Designing a Minibinder for a Planctomycetota HIT Family Protein

How can a small helical protein cover an oily patch while satisfying the charges and backbone groups around it? Nonpolar side chains favor burial, but polar groups that give up water need new partners. That is the problem posed by our target, a HIT family protein from a Planctomycetota bacterium. Nothing here rests on measurement; every structure and every effect on binding is a prediction.

The target sequence is: MRNPDCIFCKIIAGEIPSVQVYGDDRVVAFLDINPIAPGHTLLVPREHHATLPETPPEVLAALMAAARPVAQGLLAATRGEGFNFFQFNGACSGQEVMHLHFHLIPRRARDGVSFQWKQGRYREGEMAALGERIRGAIRCV

The starting binder, of 79 residues, is: GMSAIEIAKEFIKRLKKAGKDDLANVLTKYMRFVQYAMEQNGETEASRELARSVLKQHVEVLRQAGEEEFAKEIEKALQ

Here is the predicted structure of the unmutated complex.
């Protein structure tokens, strides 16, 4: 499945340039042109799926299988000490291109990159109640 | 009329002036793909079509954010 107006579909088709670092029959990885750190890589299914919940399980499995060799290569090539691995679903969560993509960002101690978020707390009983609702919702999928 | 690249530059300015910097930043990031393509291959039909596609994708971003008037204006400019 392809969307002709999708930036990533155009990259995968070779219609616009990219620096590809991995490819198999289901998955492509290429460098982010706006990197958070050197070697910032996007891991992308060839098929157009917007978000993780919409993506077939076999495509997700192929992405995770590819993530291992891609991460190993990134760490070796950048002499990284670790990496971040994350993915956004929906505009409210920071997704800007509506084609599923995982970020792999090589990291080193004191590299000047930071992530910040505010942690909250549950009120009495709220965590357990929410947990039961979530379990119930998962059983119905 | 205005090219897709000129339209994108105009709407980035208008979104910032309206206090919608995060939406303007999304379009700015999209336009970096167009810029990269032109740096590698020069201006081509592929880069012009990418610029049009970028604006169409940004229309959807605007609609999801509730910015229907900006979305309609971009669509009209693309016609």
């Amino acid at each position: 499945m392809r969307n002709p107006d999708c930036i990533f579909c155009k990259i995968i088709a070779g219609e616009i340039p990219s620096v590809q670092v991995y490819g198999d029959d289901r998955v492509v990885a290429f460098l982010d042109i706006n990197p958070i750190a050197p070697g910032h890589t996007l891991l992308v299914p060839r098929e157009h799926h917007a978000t993780l919940p919409e993506t077939p399980p076999e495509v997700l499995a192929a992405l995770m299988a590819a993530a291992r060799p891609v991460a190993q290569g990134l760490l070796a090539a950048t002499r990284g000490e670790g990496f971040n691995f994350f993915q956004f679903n929906g505009a409210c969560s920071g997704q800007e291109v509506m084609h599923l993509h995982f970020h792999l960002i090589p990291r080193r101690a004191r590299d000047g990159v930071s992530f910040q978020w505010k942690q909250g707390r549950y009120r009495e009983g709220e965590m357990a109640a929410l947990g039961e609702r979530i379990r119930g919702a998962i059983r119905c999928v | 009329g205005m090219s897709a690249i000129e339209i994108a530059k105009e709407f980035i300015k208008r979104l910032k002036k309206a206090g919608k910097d995060d939406l303007a930043n999304v379009l700015t990031k999209y336009m970096r793909f167009v810029q990269y393509a032109m740096e590698q291959n020069g201006e081509t039909e592929a880069s012009r079509e990418l610029a049009r596609s970028v604006l169409k994708q940004h229309v959807e971003v605007l609609r999801q954010a509730g910015e229907e008037e900006f979305a309609k204006e971009i669509e009209k400019a693309l016609q």

The binder engages the target through its second and third helices. Binder Phe33 lies against a hydrophobic patch formed by the target's Ile7, Phe8, Ile11 and Ile33, while binder Tyr36, Ala37 and Gln40 gather around target Pro17. The target's Asp5, Lys10, Asn34 and Glu96 supply polar surroundings. Each mutant is built from the current lead, initially this starting binder, and compared with it. Substitutions are always in the binder.

We begin with Lys29 to Arg, Tyr30 to Leu and Phe33 to Tyr, all in helix 2. What they do to predicted binding is strengthen it, so this mutant becomes the current lead. Arg29 keeps the salt bridge to target Glu96 and adds packing and a backbone hydrogen bond with target Asn34. Leu30 still touches Glu96 but gives up the tyrosine's hydrogen bond and its contact with target Ile7. Tyr33 covers the same patch as before. Elsewhere, binder Gln64 gains a hydrogen bond to the backbone of target Ala91, while two to target Asp5 disappear. No single substitution can take the credit.

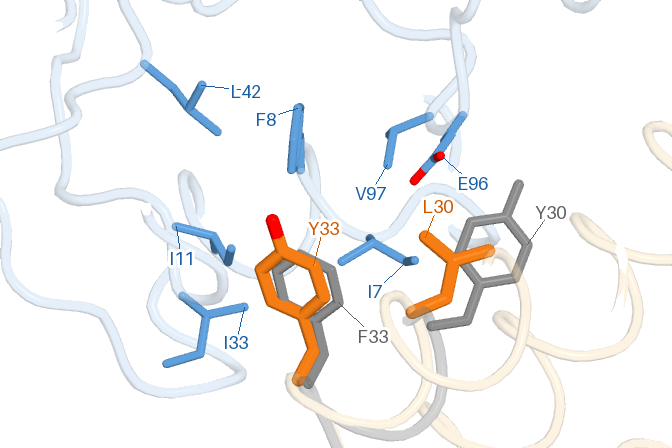
Phe33 to Tyr and Tyr30 to Leu near target Ile7, Phe8, Ile11, Ile33 and Glu96, with old side chains gray, new ones orange and target residues blue. Throughout, dashed lines are the polar contacts of just the one model drawn; only those that persist from model to model count as bonds in the text.

Next come Ala37 to Leu, Leu50 to Tyr and Ser53 to Lys. According to the structural model, they greatly decrease binding. The original residues rest against the target's Pro17, Ile7, Ile16 and Asp5, and each replacement is larger. Crowding is plausible, but the mutant cannot be placed reliably on the target, so its contacts are unknown.

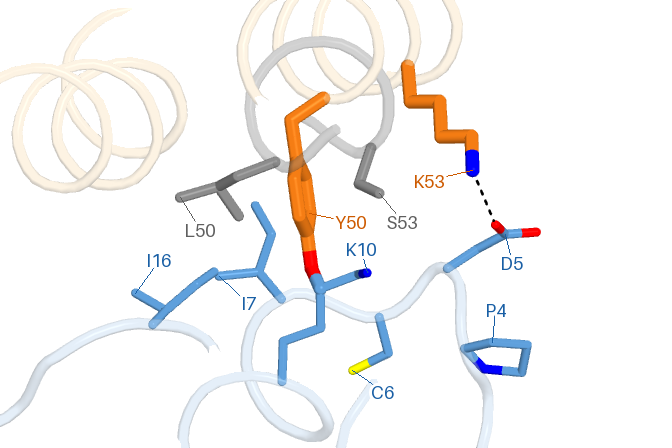
Leu50 to Tyr and Ser53 to Lys, with target Asp5, Ile7, Lys10 and Ile16.

As a variant of the current lead, the mutant with Asn41 to Met, Glu49 to Ser and Ser53 to Ala is predicted to be a stronger binder, and all three substitutions are carried forward. Met41 packs against target Pro17, which the asparagine only grazed. Ser49 forms a hydrogen bond with target Lys10 and removes a negative charge that lay near target Asp5 in the starting design. Ala53, small and well suited to a helix, touches both Asp5 and Lys10. Binder Gln57 also gains a hydrogen bond to the backbone of target Met98. Any of these may contribute.

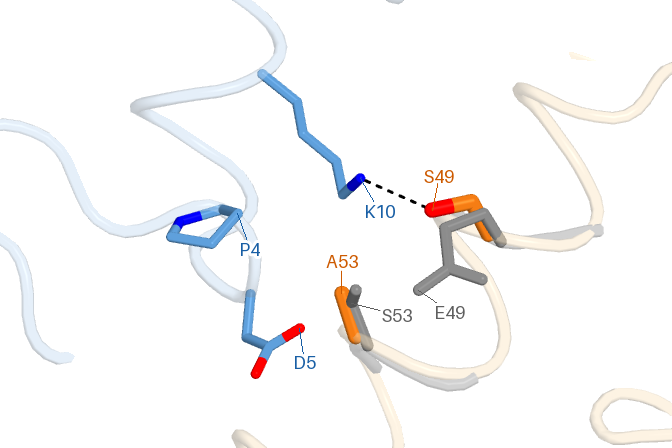
Ser53 to Ala and Glu49 to Ser, with target Asp5 and Lys10.

Now take Val26 to Phe, Ala53 to Leu and Lys56 to Val. Their predicted effect is to weaken binding. Phe26 and Leu53 add bulk without finding new partners, and Val56 cannot make the lysine's salt bridge to target Asp5. Binder Ser49 loses its hydrogen bond, and binder Val54 its contact with target Ile7, which suggests that helix 3 sits less snugly.

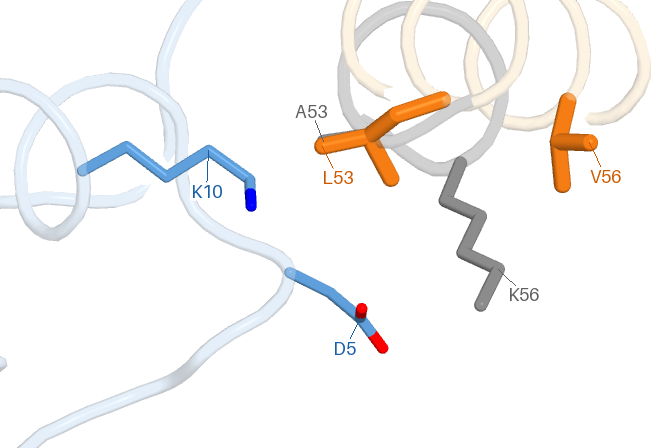
Ala53 to Leu and Lys56 to Val, with target Asp5 and Lys10.

In the model, Arg29 to Leu, Lys56 to Arg and Glu60 to Trp together decrease binding. Leu29 keeps the contacts with target Asn34 but has no charge to offer target Glu96. Arg56 preserves the salt bridge to target Asp5, though not the packing, and Trp60 adds target Ala91 to the existing contact with Met98. The extra nonpolar contact apparently fails to repay the losses.

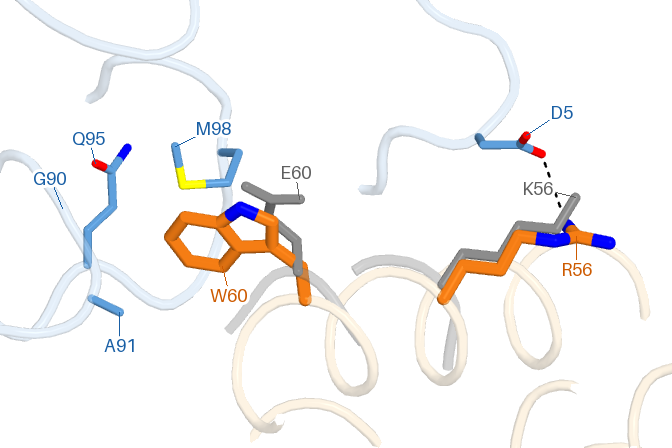
Glu60 to Trp and Lys56 to Arg, with target Asp5, Ala91 and Met98.

The single mutant Gln40 to Asn is expected to be about as effective a binder as the current lead, which stays in place. The amide side chain is one carbon shorter, yet it still reaches target Pro17.

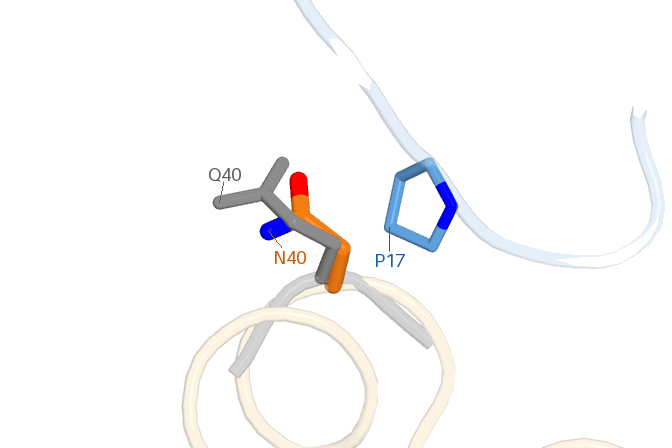
Gln40 to Asn, with target Pro17.

Consider Val26 to His, Leu30 to Lys and Arg32 to Tyr. What they do to modelled binding is weaken it. His26 stays against target Glu96. Lys30 touches target Ile7 and bonds to the Glu96 backbone, while Tyr32 keeps target Asn34 but loses target Ile33. Other contacts shift both ways. Placing a charge beside the hydrophobic patch may be costly, although this mutant cannot isolate that effect.

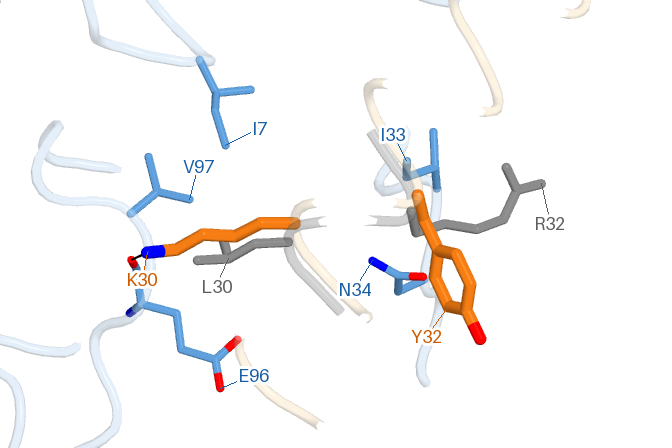
Leu30 to Lys and Arg32 to Tyr, with target Ile7, Ile33, Asn34 and Glu96.

According to the structural model, Gln40 to Met leaves binding essentially unaffected, and it is not adopted. Methionine lies against target Pro17 as glutamine does, so a more hydrophobic side chain seems to earn nothing here.

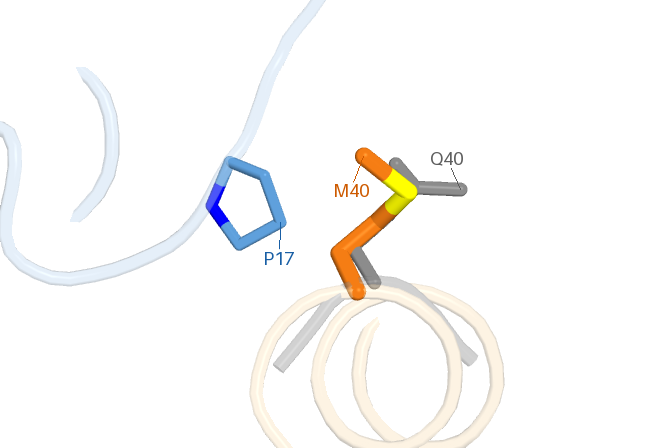
Gln40 to Met, with target Pro17.

With Gln57 to Asn, in helix 3, the mutant is predicted to be a stronger binder and becomes the current lead. Glutamine packs against the target's Ile7, Val97 and Met98 and bonds to the Met98 backbone. Asparagine gives up the Val97 and Met98 packing but bonds to the backbones of both Glu96 and Met98, while binder Val61 shifts from Glu96 to Met98. Here the gain belongs to one substitution. The shorter side chain probably holds its amide at a better distance for this target loop.

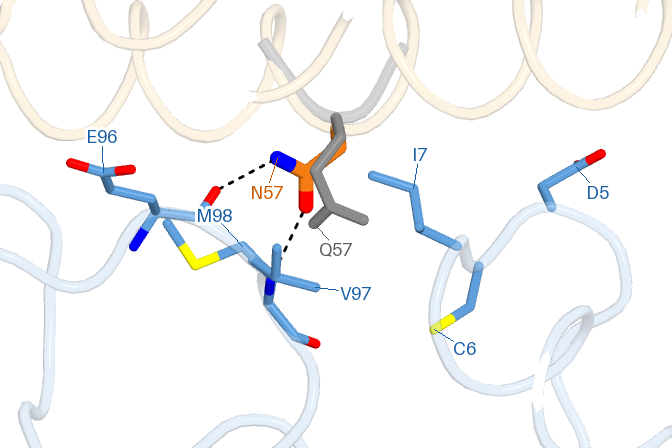
Gln57 to Asn, with target Ile7, Glu96, Val97 and Met98.

The computed effect of Val54 to Gly is to weaken binding. Valine packs against target Ile7, whereas glycine hardly reaches it, and binder Asn57 loses its Ile7 contact too. Removing the side chain likely leaves a gap, and glycine also tends to destabilize helices.

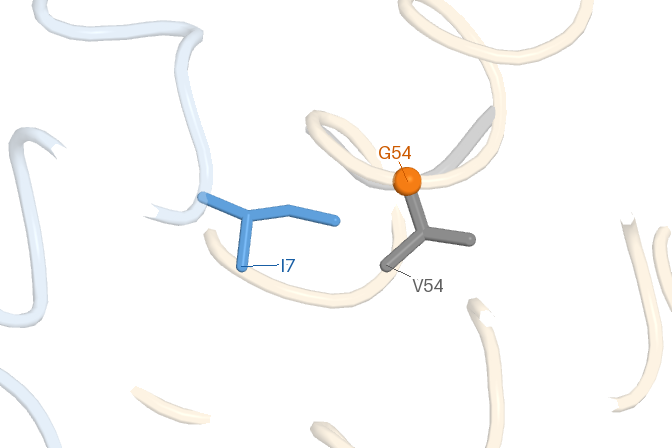
Val54 to Gly, with target Ile7.

In the model, Tyr33 to Ile leaves binding about the same, so the tyrosine is retained. The new side chain keeps the target's Ile7 and Ile33 but loses Phe8 and Ile11, while binder Ala37 picks up target Ile16. An aromatic ring appears to be optional, at least when a hydrophobic replacement covers part of the patch.

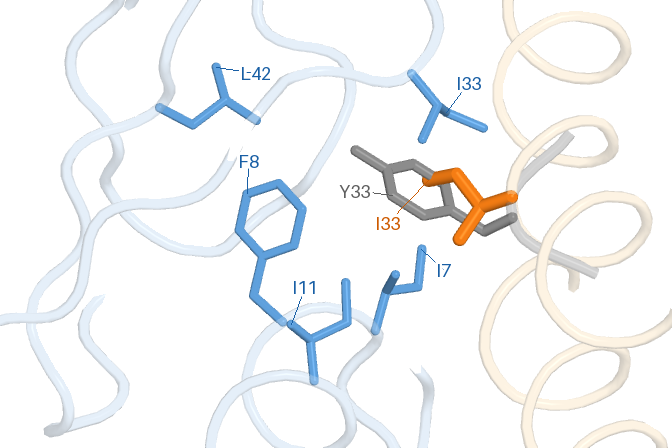
Binder Tyr33 to Ile, with target Ile7, Phe8, Ile11 and Ile33.

As a variant of the current lead, Ala46 to Ser is predicted to be an about equally effective binder and is set aside. Both residues only brush the target's Glu15 and Ile16, and the hydroxyl finds no partner there. A new contact between binder Met41 and Ile16 makes no evident difference.

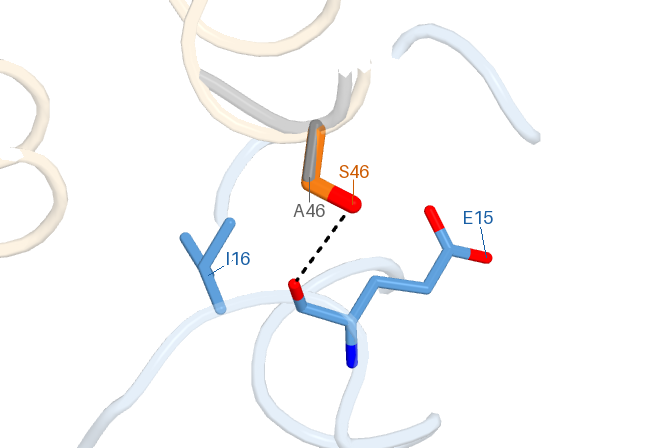
Ala46 to Ser, with target Glu15 and Ile16.

What Gln40 to Lys does to predicted binding is leave it much as it is, and the current lead stands. Lysine also rests on target Pro17. Since amide, nonpolar and charged residues all serve, this position probably needs only modest contact and leaves its tip in water.

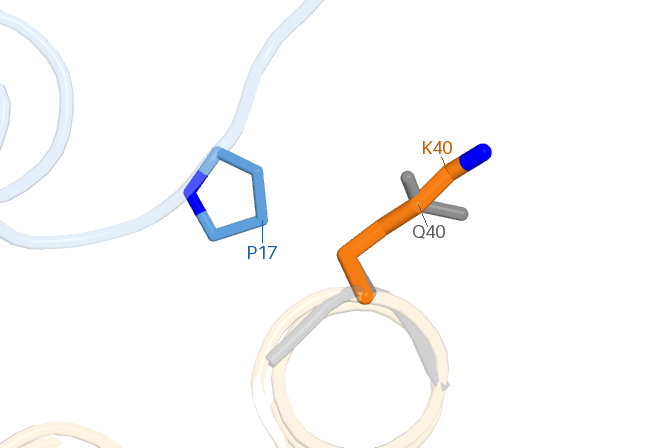
Gln40 to Lys, with target Pro17.

According to the structural model, Arg29 to Asn, Arg32 to Phe and Ala53 to Phe decrease binding sharply. Asn29 trades the salt bridge to target Glu96 for a hydrogen bond and loses target Asn34. Phe32 touches Asn34 but cannot bond to it as arginine does. Phe53 reaches target Ile7, yet binder Val54 loses that residue, and binder Met41 and Ser49 also lose their partners. As with leucine, bulk at position 53 may displace its neighbors.

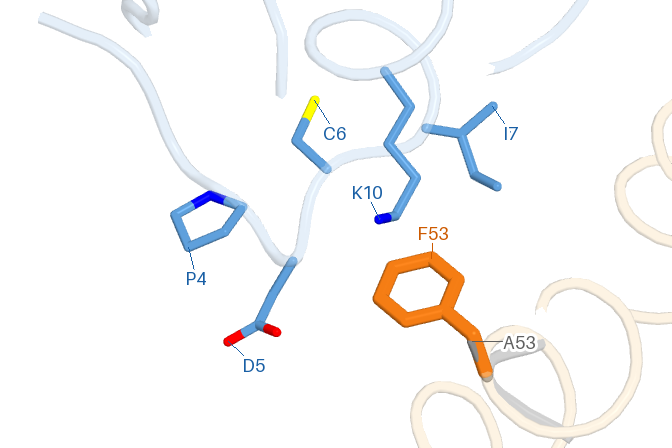
Ala53 to Phe, with the old binder laid onto the new pose, near target Asp5, Ile7 and Lys10.

The mutant with Val26 to Arg, Ser49 to Tyr and Val61 to His is expected to be a far weaker binder. Arg26 and His61 gain hydrogen bonds to the backbones of the target's Ala91 and Glu96, respectively. However, Tyr49 makes no lasting contact in place of the serine's bond to target Lys10, and binder Asn57 loses both Ile7 and its bond to Met98. New hydrogen bonds may be poor compensation for disturbing established ones.

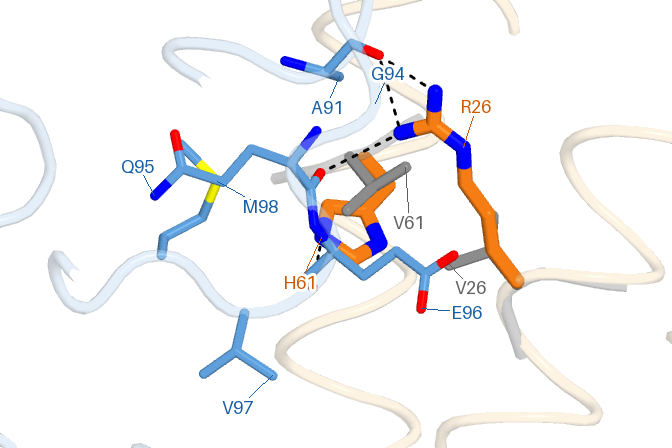
Val61 to His and Val26 to Arg, with target Ala91, Glu96 and Met98.

The predicted effect of Val26 to Ala, Arg29 to Met and Tyr33 to Phe is to weaken binding. Ala26 and Phe33 keep their predecessors' partners. Met29 retains target Asn34 but loses the salt bridge to target Glu96. That loss is the likeliest cause, since all three mutants with a neutral residue here fare worse, though each carries other substitutions.

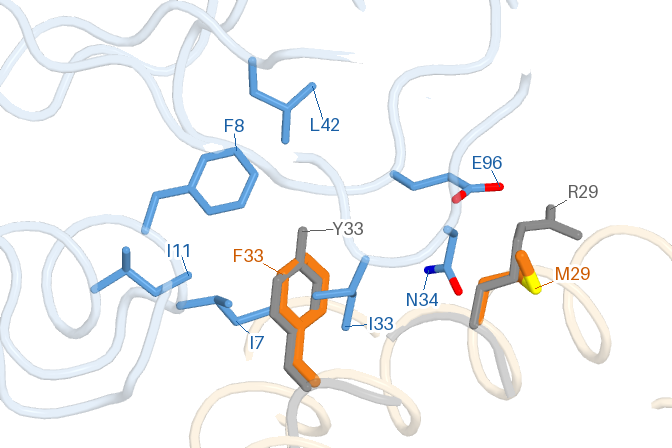
Tyr33 to Phe and Arg29 to Met, with target Ile7, Phe8, Ile33, Asn34 and Glu96.

In the model, Asn25 to Asp, Val26 to Arg and Val61 to Ile leave binding roughly unaffected and are not kept. Position 25 makes no steady contact as either residue. Arg26 again bonds to the backbone of target Ala91, and Ile61 touches target Glu96 instead of Met98. Arg26 is tolerated here, which points to Tyr49 or His61 as the trouble in its earlier appearance.

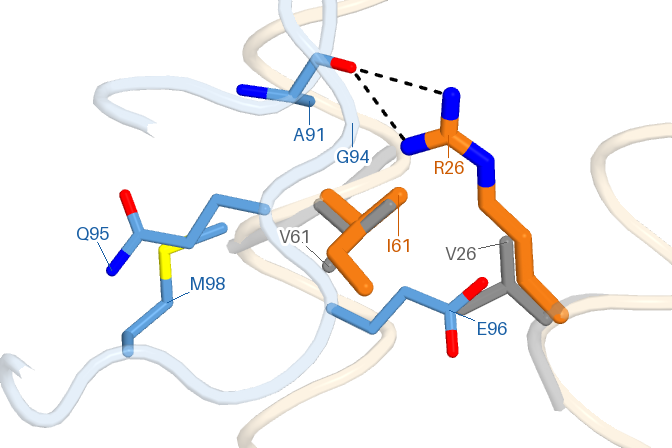
Val61 to Ile and Val26 to Arg, with target Ala91, Glu96 and Met98.

The best design overall is the Gln57 to Asn mutant, which also carries Arg29, Leu30, Tyr33, Met41, Ser49 and Ala53. It is predicted to bind far better than the starting binder, with a confidently modelled interface.

Its sequence is: GMSAIEIAKEFIKRLKKAGKDDLANVLTRLMRYVQYAMEQMGETEASRSLARAVLKNHVEVLRQAGEEEFAKEIEKALQ

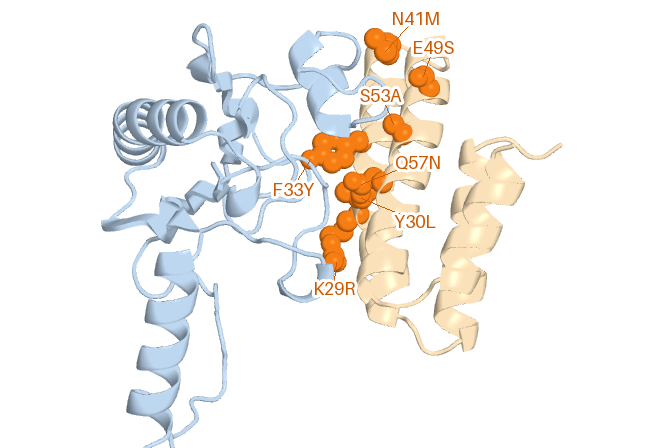
The final complex, with the target pale blue, the binder pale orange and side chains that differ from the start as orange spheres.

What does this target want from a binder? The predictions favor hydrophobic cover for the patch around target Ile7, supplied by tyrosine or isoleucine at binder position 33, with Leu50 and Val54 alongside. Binder Tyr36, Ala37 and Met41 cover target Pro17, where position 40 is permissive. Around this core they favor well-placed polar groups: binder Arg29 for target Glu96, Arg32 for Asn34, Lys56 for Asp5, Ser49 for Lys10, and a short amide at position 57 for the backbone of Glu96 and Met98.

The predictions argue against glycine at position 54 and, less directly because the substitutions came in groups, against bulky residues at 49 and 53 or the loss of positive charge at 29 and 56.